Client: How does a binder grip strands where greasy isoleucines and valine lie among polar and charged side chains, beside a proline-rich loop? That is the problem at this site on single-stranded DNA-binding protein.

The target is: MSNTQKLTIIAINSRTGVSAKTGRPYSMHEAQCILTEGVADATGVMSEQIKVGRVNVADELKDTVPGDYVADFKLFVSRDGELVARIVGLKALTVSRPAPPATEKKAA

The starting nanobody is: QLQLVESGGGLVQAGGSMRLSCAASRNIRYYIVGWHRQAPGKQRELVAKILVHLTNYADSVKGRFTISRDNTKNTVYLQMNSLKVEDTAVYYCAARFVFGSKLYWGQGTQVTVSS

Co-folded model of the target and the binder:
Amino acid sequence: MSNTQKLTIIAINSRTGVSAKTGRPYSMHEAQCILTEGVADATGVMSEQIKVGRVNVADELKDTVPGDYVADFKLFVSRDGELVARIVGLKALTVSRPAPPATEKKAA
Amino acid sequence: QLQLVESGGGLVQAGGSMRLSCAASRNIRYYIVGWHRQAPGKQRELVAKILVHLTNYADSVKGRFTISRDNTKNTVYLQMNSLKVEDTAVYYCAARFVFGSKLYWGQGTQVTVSS
Repeated sequence: MSNTQKLTIIAINSRTGVSAKTGRPYSMHEAQCILTEGVADATGVMSEQIKVGRVNVADELKDTVPGDYVADFKLFVSRDGELVARIVGLKALTVSRPAPPATEKKAA
Repeated sequence: QLQLVESGGGLVQAGGSMRLSCAASRNIRYYIVGWHRQAPGKQRELVAKILVHLTNYADSVKGRFTISRDNTKNTVYLQMNSLKVEDTAVYYCAARFVFGSKLYWGQGTQVTVSS
């Protein structure tokens, strides 16, 4: 019925420096992720979808270890004026079972 | 660096079955792994690929070939059933990290299907 999302963080790549345009320090942290979500079709049959993507994380999350999480997102305005999502919270999934079997066909 | 070693090739009669293995030198959980083949005088073609549990197949092998993985052994398999003479080729394993651009190749294993 409801979609269930898992965010697998593979790596967080950080860039820091001083802006050439403003002279101010900046810090950016980008997580390389695999998103796994359960979706129901029109008949209610559940399946899993997998998408590959990148998303920025808040500074306080820059040292998050690779693993499986449920993420909290917040919208921010990008330099280009677009609304973009950023991870502002991560709750680790404590695995009490083996990794789930793969049954879904989608690639990012 | 990632190294890939194929095994399981050989001679098989048409209609038979064969399983190829691609052993990786490190964890390949987040790699796209594929099987390609090259028959004499032909271009190398993708046969099957897998990312986590998502699989894709060339139309010429759908229903006959199954790609699978065992992450505890860092190994990807190609189960080939109902083999045809036209499946004769050198089969290559290839892998790419999902966020990388470098494609790693094995040295290949010969599959020969006799009529």

Consultant: All structures and binding outcomes here are computed estimates, and none has been measured. Numbering runs sequentially along each chain, and every swap is in the binder. Each mutant is compared with the template, the best design so far.

Client: How does a mutant with tyrosine 30 to asparagine, leucine 51 to aspartate, leucine 54 to isoleucine and phenylalanine 99 to leucine compare with the start?

Consultant: Its predicted affinity falls short. Originally, Tyr30 rests on target Thr8, Ile10 and Ile34, while Phe99 nestles among target Ile10, Gln32, Cys33, Val52, Gly53 and Arg54. The mutant cannot be placed reliably, so lost aromatic packing is only a possible cause.

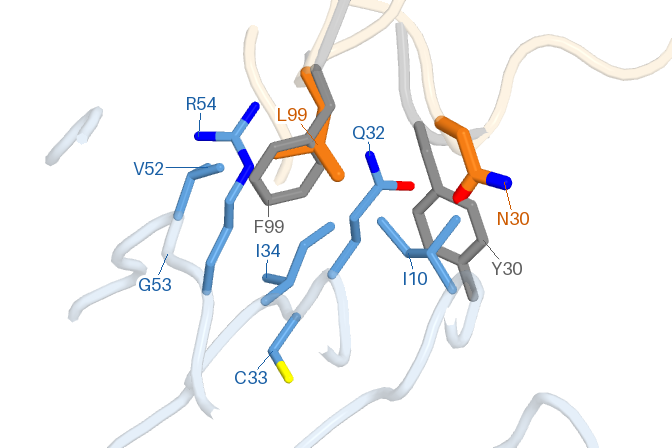
Phenylalanine 99 to leucine and tyrosine 30 to asparagine on the earlier pose near target Ile10 and Ile34, with old side chains gray, new ones orange and target residues blue. In every panel, a dashed line is a polar contact in that particular model; the text goes by what most predictions agree on, which may be fewer bonds.

Client: Do threonine 55 to aspartate and phenylalanine 99 to serine make it stickier?

Consultant: No, it is modelled as less sticky, with no dependable pose. Thr55 has no lasting contact, so I suspect serine, which is small and polar where Phe99 offers a broad ring.

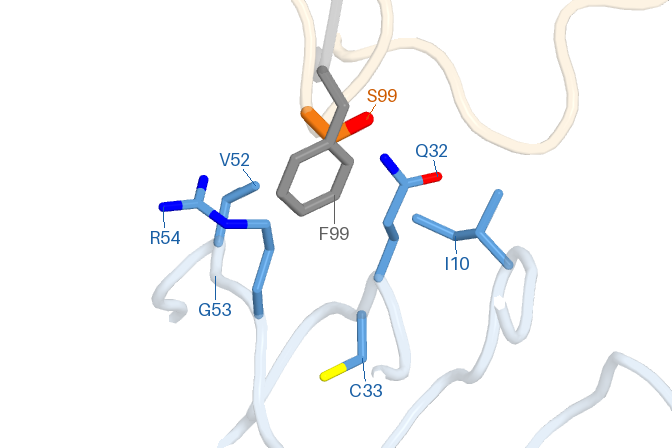
Phenylalanine 99 to serine near target Ile10, Gln32 and Val52.

Client: Is binding weaker with histidine 53 to phenylalanine, leucine 54 to isoleucine, threonine 55 to asparagine and phenylalanine 97 to tyrosine?

Consultant: Yes, it is predicted to be weaker. In the template, His53 and Leu54 lean on target Ile50, and Phe97 on target Ile10. Where their replacements sit is uncertain, leaving the cause open.

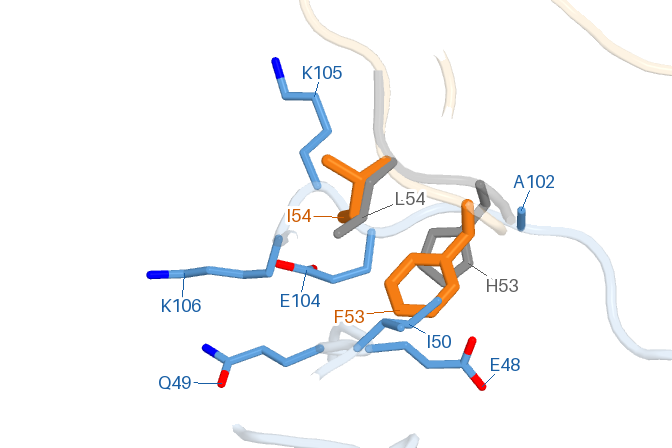
Histidine 53 to phenylalanine and leucine 54 to isoleucine on the earlier pose, near target Glu48 and Ile50.

Client: If we change valine 52 to leucine and leucine 54 to valine, do we lose affinity?

Consultant: No, the computed gain is large, and this becomes the template. Both CDR2 positions keep touching target Ile50, and the longer Leu52 also reaches target Ile34. Bridging two isoleucines plausibly buries more nonpolar surface, though neither swap is tested alone.

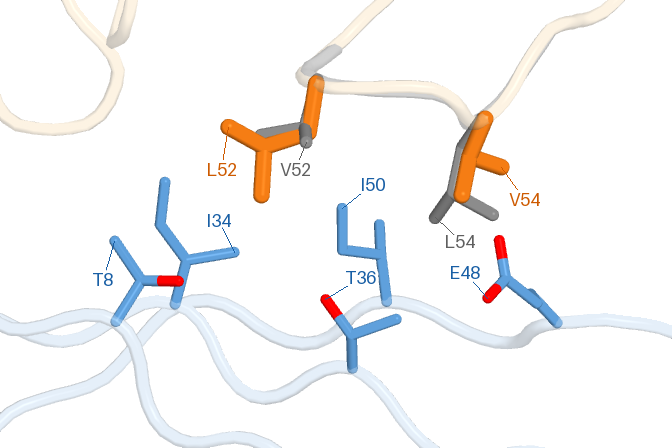
Valine 52 to leucine and leucine 54 to valine on the new pose, near target Ile34 and Ile50.

Client: How does threonine 55 to alanine compare, together with serine 101 to glutamate, lysine 102 to glutamine and leucine 103 to threonine?

Consultant: It outperforms the template in prediction, and all four swaps carry forward. None of these positions touches the target steadily before or after, so contacts do not explain the gain.

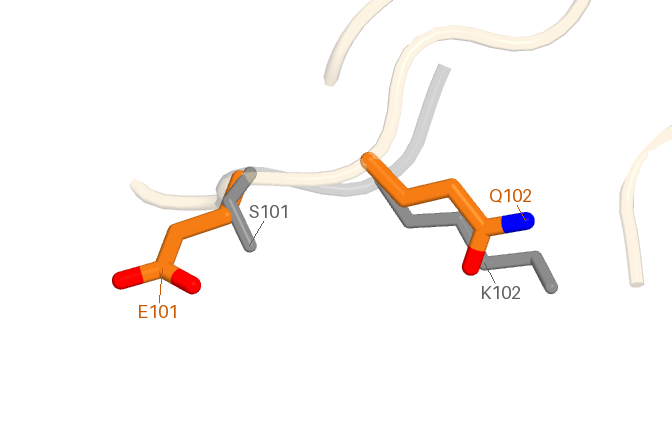
Lysine 102 to glutamine and serine 101 to glutamate, with no target residue close enough to draw.

Client: Is it stickier with leucine 51 to tyrosine, leucine 52 to isoleucine, valine 98 to isoleucine and phenylalanine 99 to valine?

Consultant: No, it is predicted to be far less sticky and has no trustworthy pose. Both template leucines meet target Ile34 and Ile50, while Val98 meets target Ile34 and Val52. The replacements remain largely hydrophobic, suggesting that shape matters too.

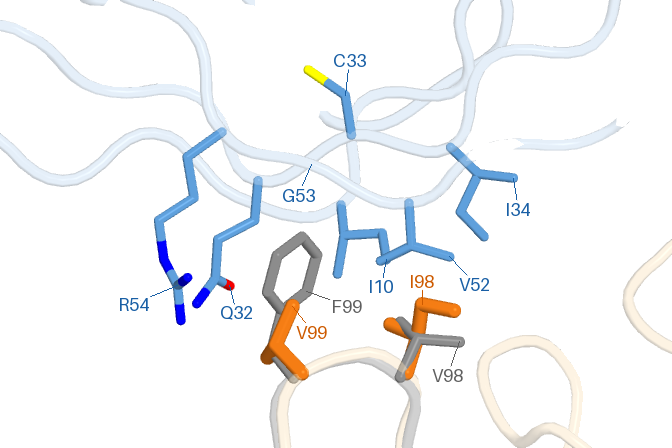
Phenylalanine 99 to valine and valine 98 to isoleucine on the earlier pose, near target Ile34 and Val52.

Client: Do tyrosine 30 to leucine, leucine 51 to tryptophan, phenylalanine 97 to tyrosine and phenylalanine 99 to threonine weaken it?

Consultant: Yes, computed binding is much weaker. Three rings that touch target Ile10 change together, which may undo that cluster, but the new arrangement is unresolved.

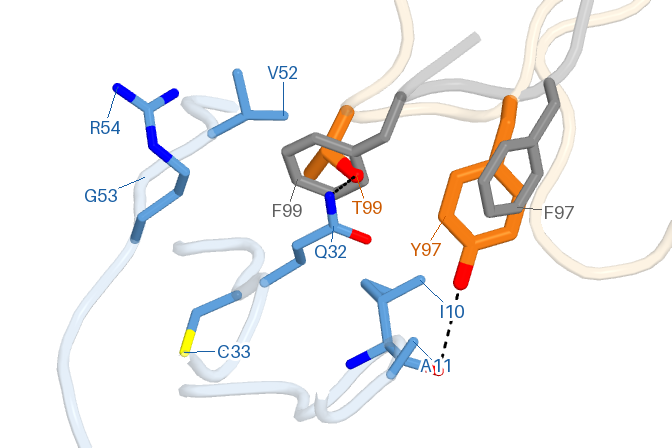
Phenylalanine 99 to threonine and phenylalanine 97 to tyrosine near target Ile10 and Gln32.

Client: Do we lose affinity with arginine 29 to glutamine and phenylalanine 99 to alanine?

Consultant: Yes, predicted affinity falls sharply, and no convincing pose emerges. Neutral glutamine cannot keep Arg29's salt bridge to target Asp68, and alanine's methyl cannot fill Phe99's space. Either loss could matter.

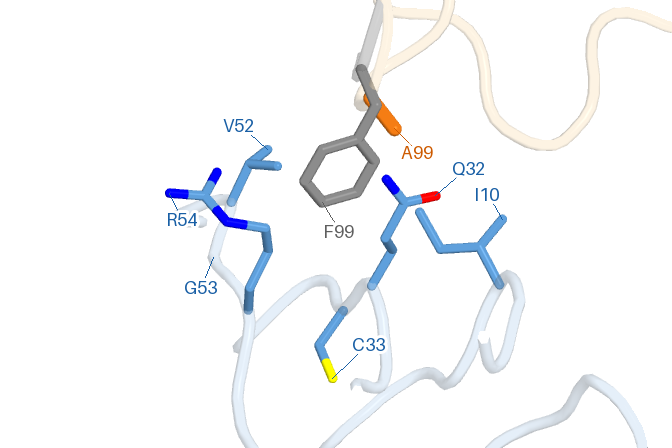
Phenylalanine 99 to alanine near target Ile10, Cys33 and Val52.

Client: How does arginine 29 to lysine with valine 54 to proline measure up?

Consultant: It falls far short in modelled affinity. Lysine keeps the charge that pairs with target Asp68 but alters its reach, while proline may distort CDR2 beside target Ile50. Without a reliable pose, both are conjecture.

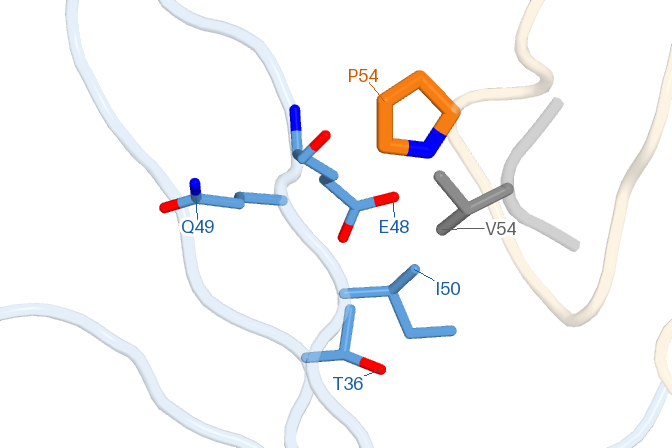
Valine 54 to proline on the earlier pose, near target Glu48 and Ile50.

Client: Do tyrosine 30 to serine, leucine 51 to isoleucine, leucine 52 to tyrosine and phenylalanine 99 to glutamine add stickiness?

Consultant: No, expected binding is far poorer, and the placement is uncertain. Polar side chains replace two rings on target Ile10, probably covering it less well, and both leucines on target Ile34 and Ile50 change too.

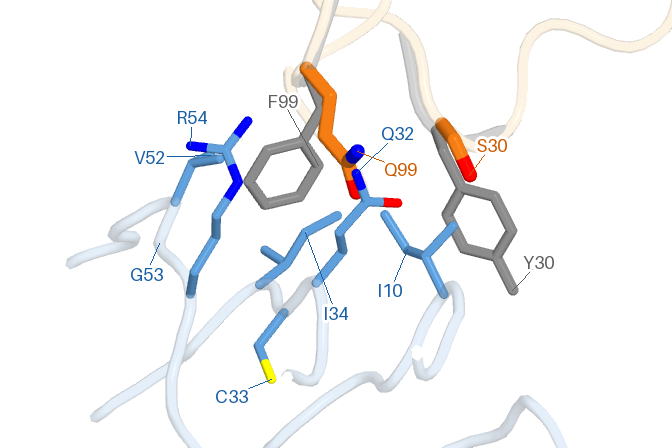
Phenylalanine 99 to glutamine and tyrosine 30 to serine on the earlier pose, near target Ile10 and Ile34.

Client: Would tyrosine 30 to tryptophan, histidine 53 to glutamate and valine 54 to histidine give a weaker binder?

Consultant: Yes, weaker by prediction. Trp30 still touches target Thr8 and Ile10. Glu53 loses histidine's hydrogen bond to target Glu48, perhaps through charge repulsion, although His54 now makes one. The binder shifts, separating its Arg29, Leu52 and Val98 from target Asp68, Ile50 and Ile34, respectively.

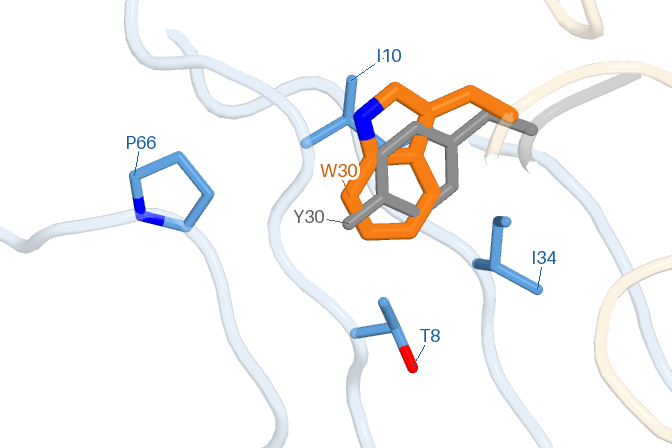
Tyrosine 30 to tryptophan near target Thr8 and Ile10.

Client: Do arginine 29 to isoleucine, tyrosine 31 to aspartate and asparagine 56 to threonine cost affinity?

Consultant: No, computed affinity rises, making this the template. Ile29 trades the salt bridge for packing on target Pro98 and removes a positive charge near target Arg97. Positions 31 and 56 still make no steady contact. The pose shifts: Arg26 and Asn27 meet target Pro101, and Tyr30 leaves target Thr8 and gains target Arg97. CDR1's fit against this loop may explain the gain, though no swap is isolated.

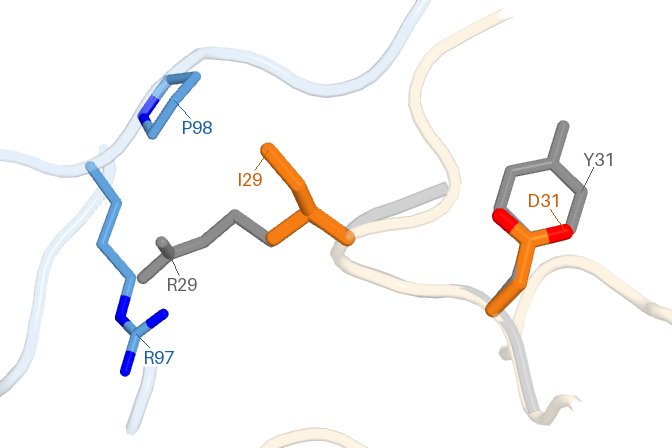
Arginine 29 to isoleucine and tyrosine 31 to aspartate on the new pose, near target Arg97 and Pro98.

Client: How does the mutant with asparagine 27 to aspartate, tyrosine 30 to tryptophan, histidine 53 to tyrosine and phenylalanine 99 to glutamate compare?

Consultant: It is predicted to trail far behind, with no credible pose. Template Phe99 has its usual packing plus a backbone hydrogen bond to target Ala108. Burying a charge there would probably be costly, but the other swaps also alter contacting residues.

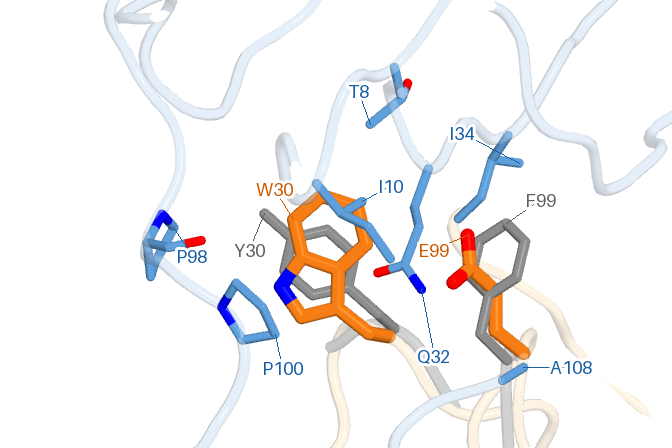
Tyrosine 30 to tryptophan and phenylalanine 99 to glutamate on the earlier pose, near target Ile10, Pro98 and Ala108.

Client: Is it stickier with valine 98 to tryptophan and glycine 100 to valine?

Consultant: No, far less sticky in the model. Val98 fits against target Ile34 and Val52, and Gly100 just grazes target Ala108. Added bulk may crowd CDR3 or restrict its backbone, though the mutant's position is unclear.

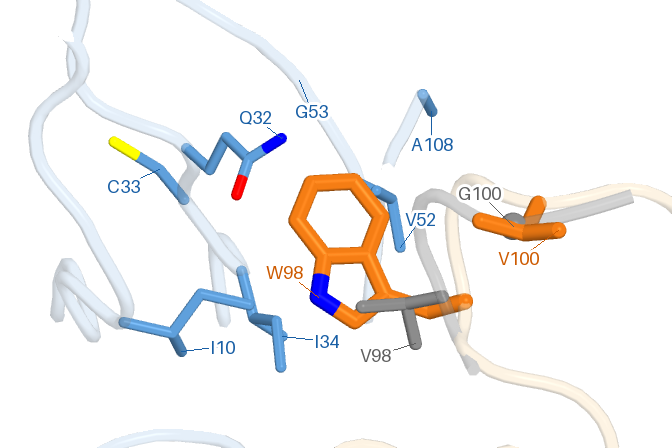
Valine 98 to tryptophan and glycine 100 to valine on the earlier pose, near target Ile34, Val52 and Ala108.

Client: Does binding weaken with tyrosine 30 to valine, valine 98 to tyrosine and phenylalanine 99 to glutamine?

Consultant: Yes, greatly, by prediction, and no pose is dependable. Tyr30 lies against target Ile10, Arg97 and Pro100 and hydrogen-bonds to the backbone of target Pro98. Valine lacks its reach and hydroxyl, and the other swaps may disturb CDR3's packing.

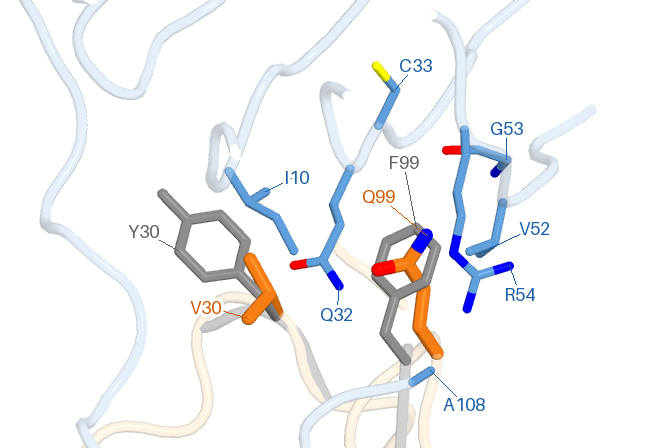
Phenylalanine 99 to glutamine and tyrosine 30 to valine on the earlier pose, near target Ile10 and Gln32.

Client: Do we lose affinity with arginine 26 to tryptophan, tyrosine 30 to leucine and leucine 51 to tyrosine?

Consultant: Yes, expected affinity drops steeply, even with Phe99 retained. Arg26 and Tyr30 touch the target's proline-rich loop, and Leu51 its strand isoleucines. Both patches may suffer, but the new contacts cannot be assigned.

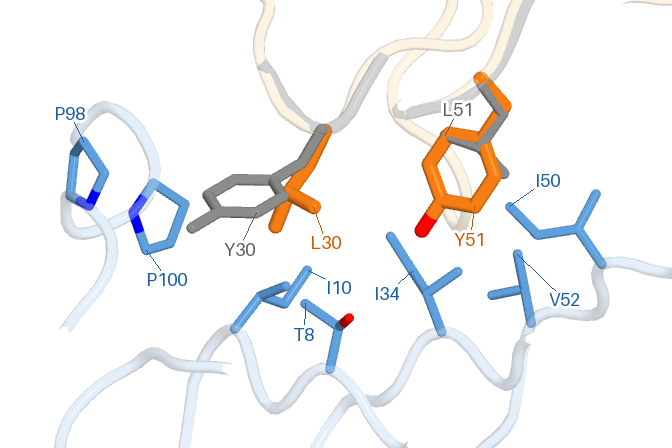
Tyrosine 30 to leucine and leucine 51 to tyrosine on the earlier pose, near target Ile34, Ile50 and Pro98.

Client: How does tyrosine 30 to tryptophan with leucine 51 to isoleucine compare?

Consultant: Its computed affinity falls short. Trp30 keeps tyrosine's contacts and adds target Thr8 and Ile34, but binder positions 51 and 98 both lose target Ile34. The added packing apparently does not make up for what is lost.

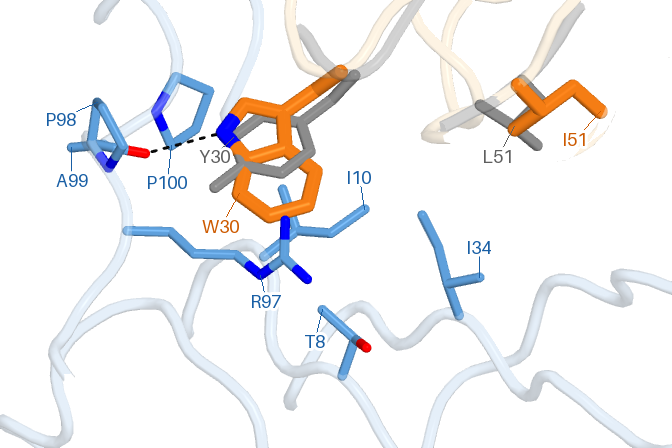
Tyrosine 30 to tryptophan and leucine 51 to isoleucine near target Thr8, Ile34 and Pro98.

Client: Do valine 54 to phenylalanine, alanine 55 to threonine and threonine 56 to asparagine make it stickier?

Consultant: No, it is predicted to be less sticky. Phe54 keeps target Glu48 and Ile50 and adds Thr36, while positions 55 and 56 still lack steady contacts. However, Leu52 loses target Thr8 and Ile50, and Phe97 loses target Pro100. The larger ring may unsettle packing elsewhere.

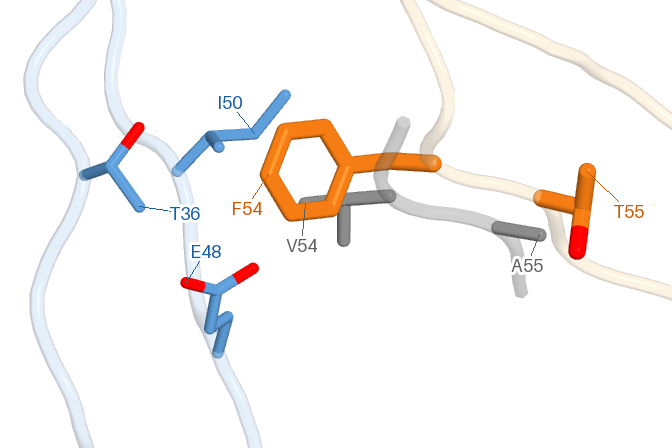
Valine 54 to phenylalanine and alanine 55 to threonine near target Thr36, Glu48 and Ile50.

Client: Which design comes out best overall?

Consultant: The one carrying Ile29, Asp31, Leu52, Val54, Ala55, Thr56, Glu101, Gln102 and Thr103. It is predicted to bind far better than the start, with moderate confidence in its interface.

Its sequence is: QLQLVESGGGLVQAGGSMRLSCAASRNIIYDIVGWHRQAPGKQRELVAKILLHVATYADSVKGRFTISRDNTKNTVYLQMNSLKVEDTAVYYCAARFVFGEQTYWGQGTQVTVSS

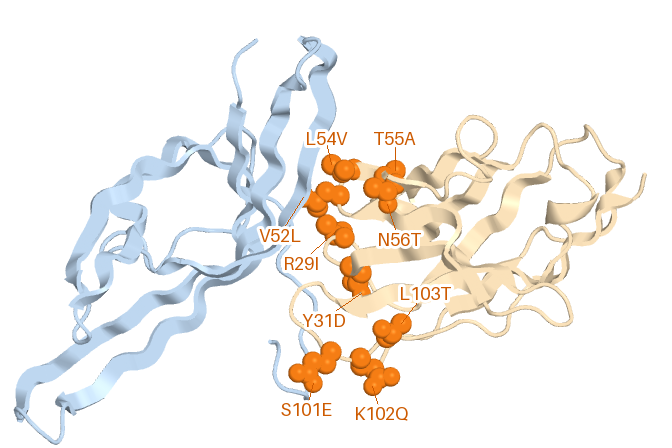
The final complex, with the target pale blue, the binder pale orange and side chains that differ from the start as orange spheres.

Client: What does this target want from a binder?

Consultant: The predictions favor closely fitted hydrophobic side chains on the strands: binder Leu51, Leu52, Val54 and Val98 across target Ile34, Ile50 and Val52, with binder Phe97 and Phe99 against target Ile10. Every mutant lacking Phe99 fares worse, although each also carries other swaps. They also favor binder Ile29 and Tyr30 along the proline-rich loop, Arg26 and Asn27 beside target Pro101, and His53 as a hydrogen-bond partner for target Glu48.

With the same caution about combined swaps, they argue against small or polar residues at binder position 99, acid at 53, proline at 54, and bulky rings at 51, 52, 54 or 98.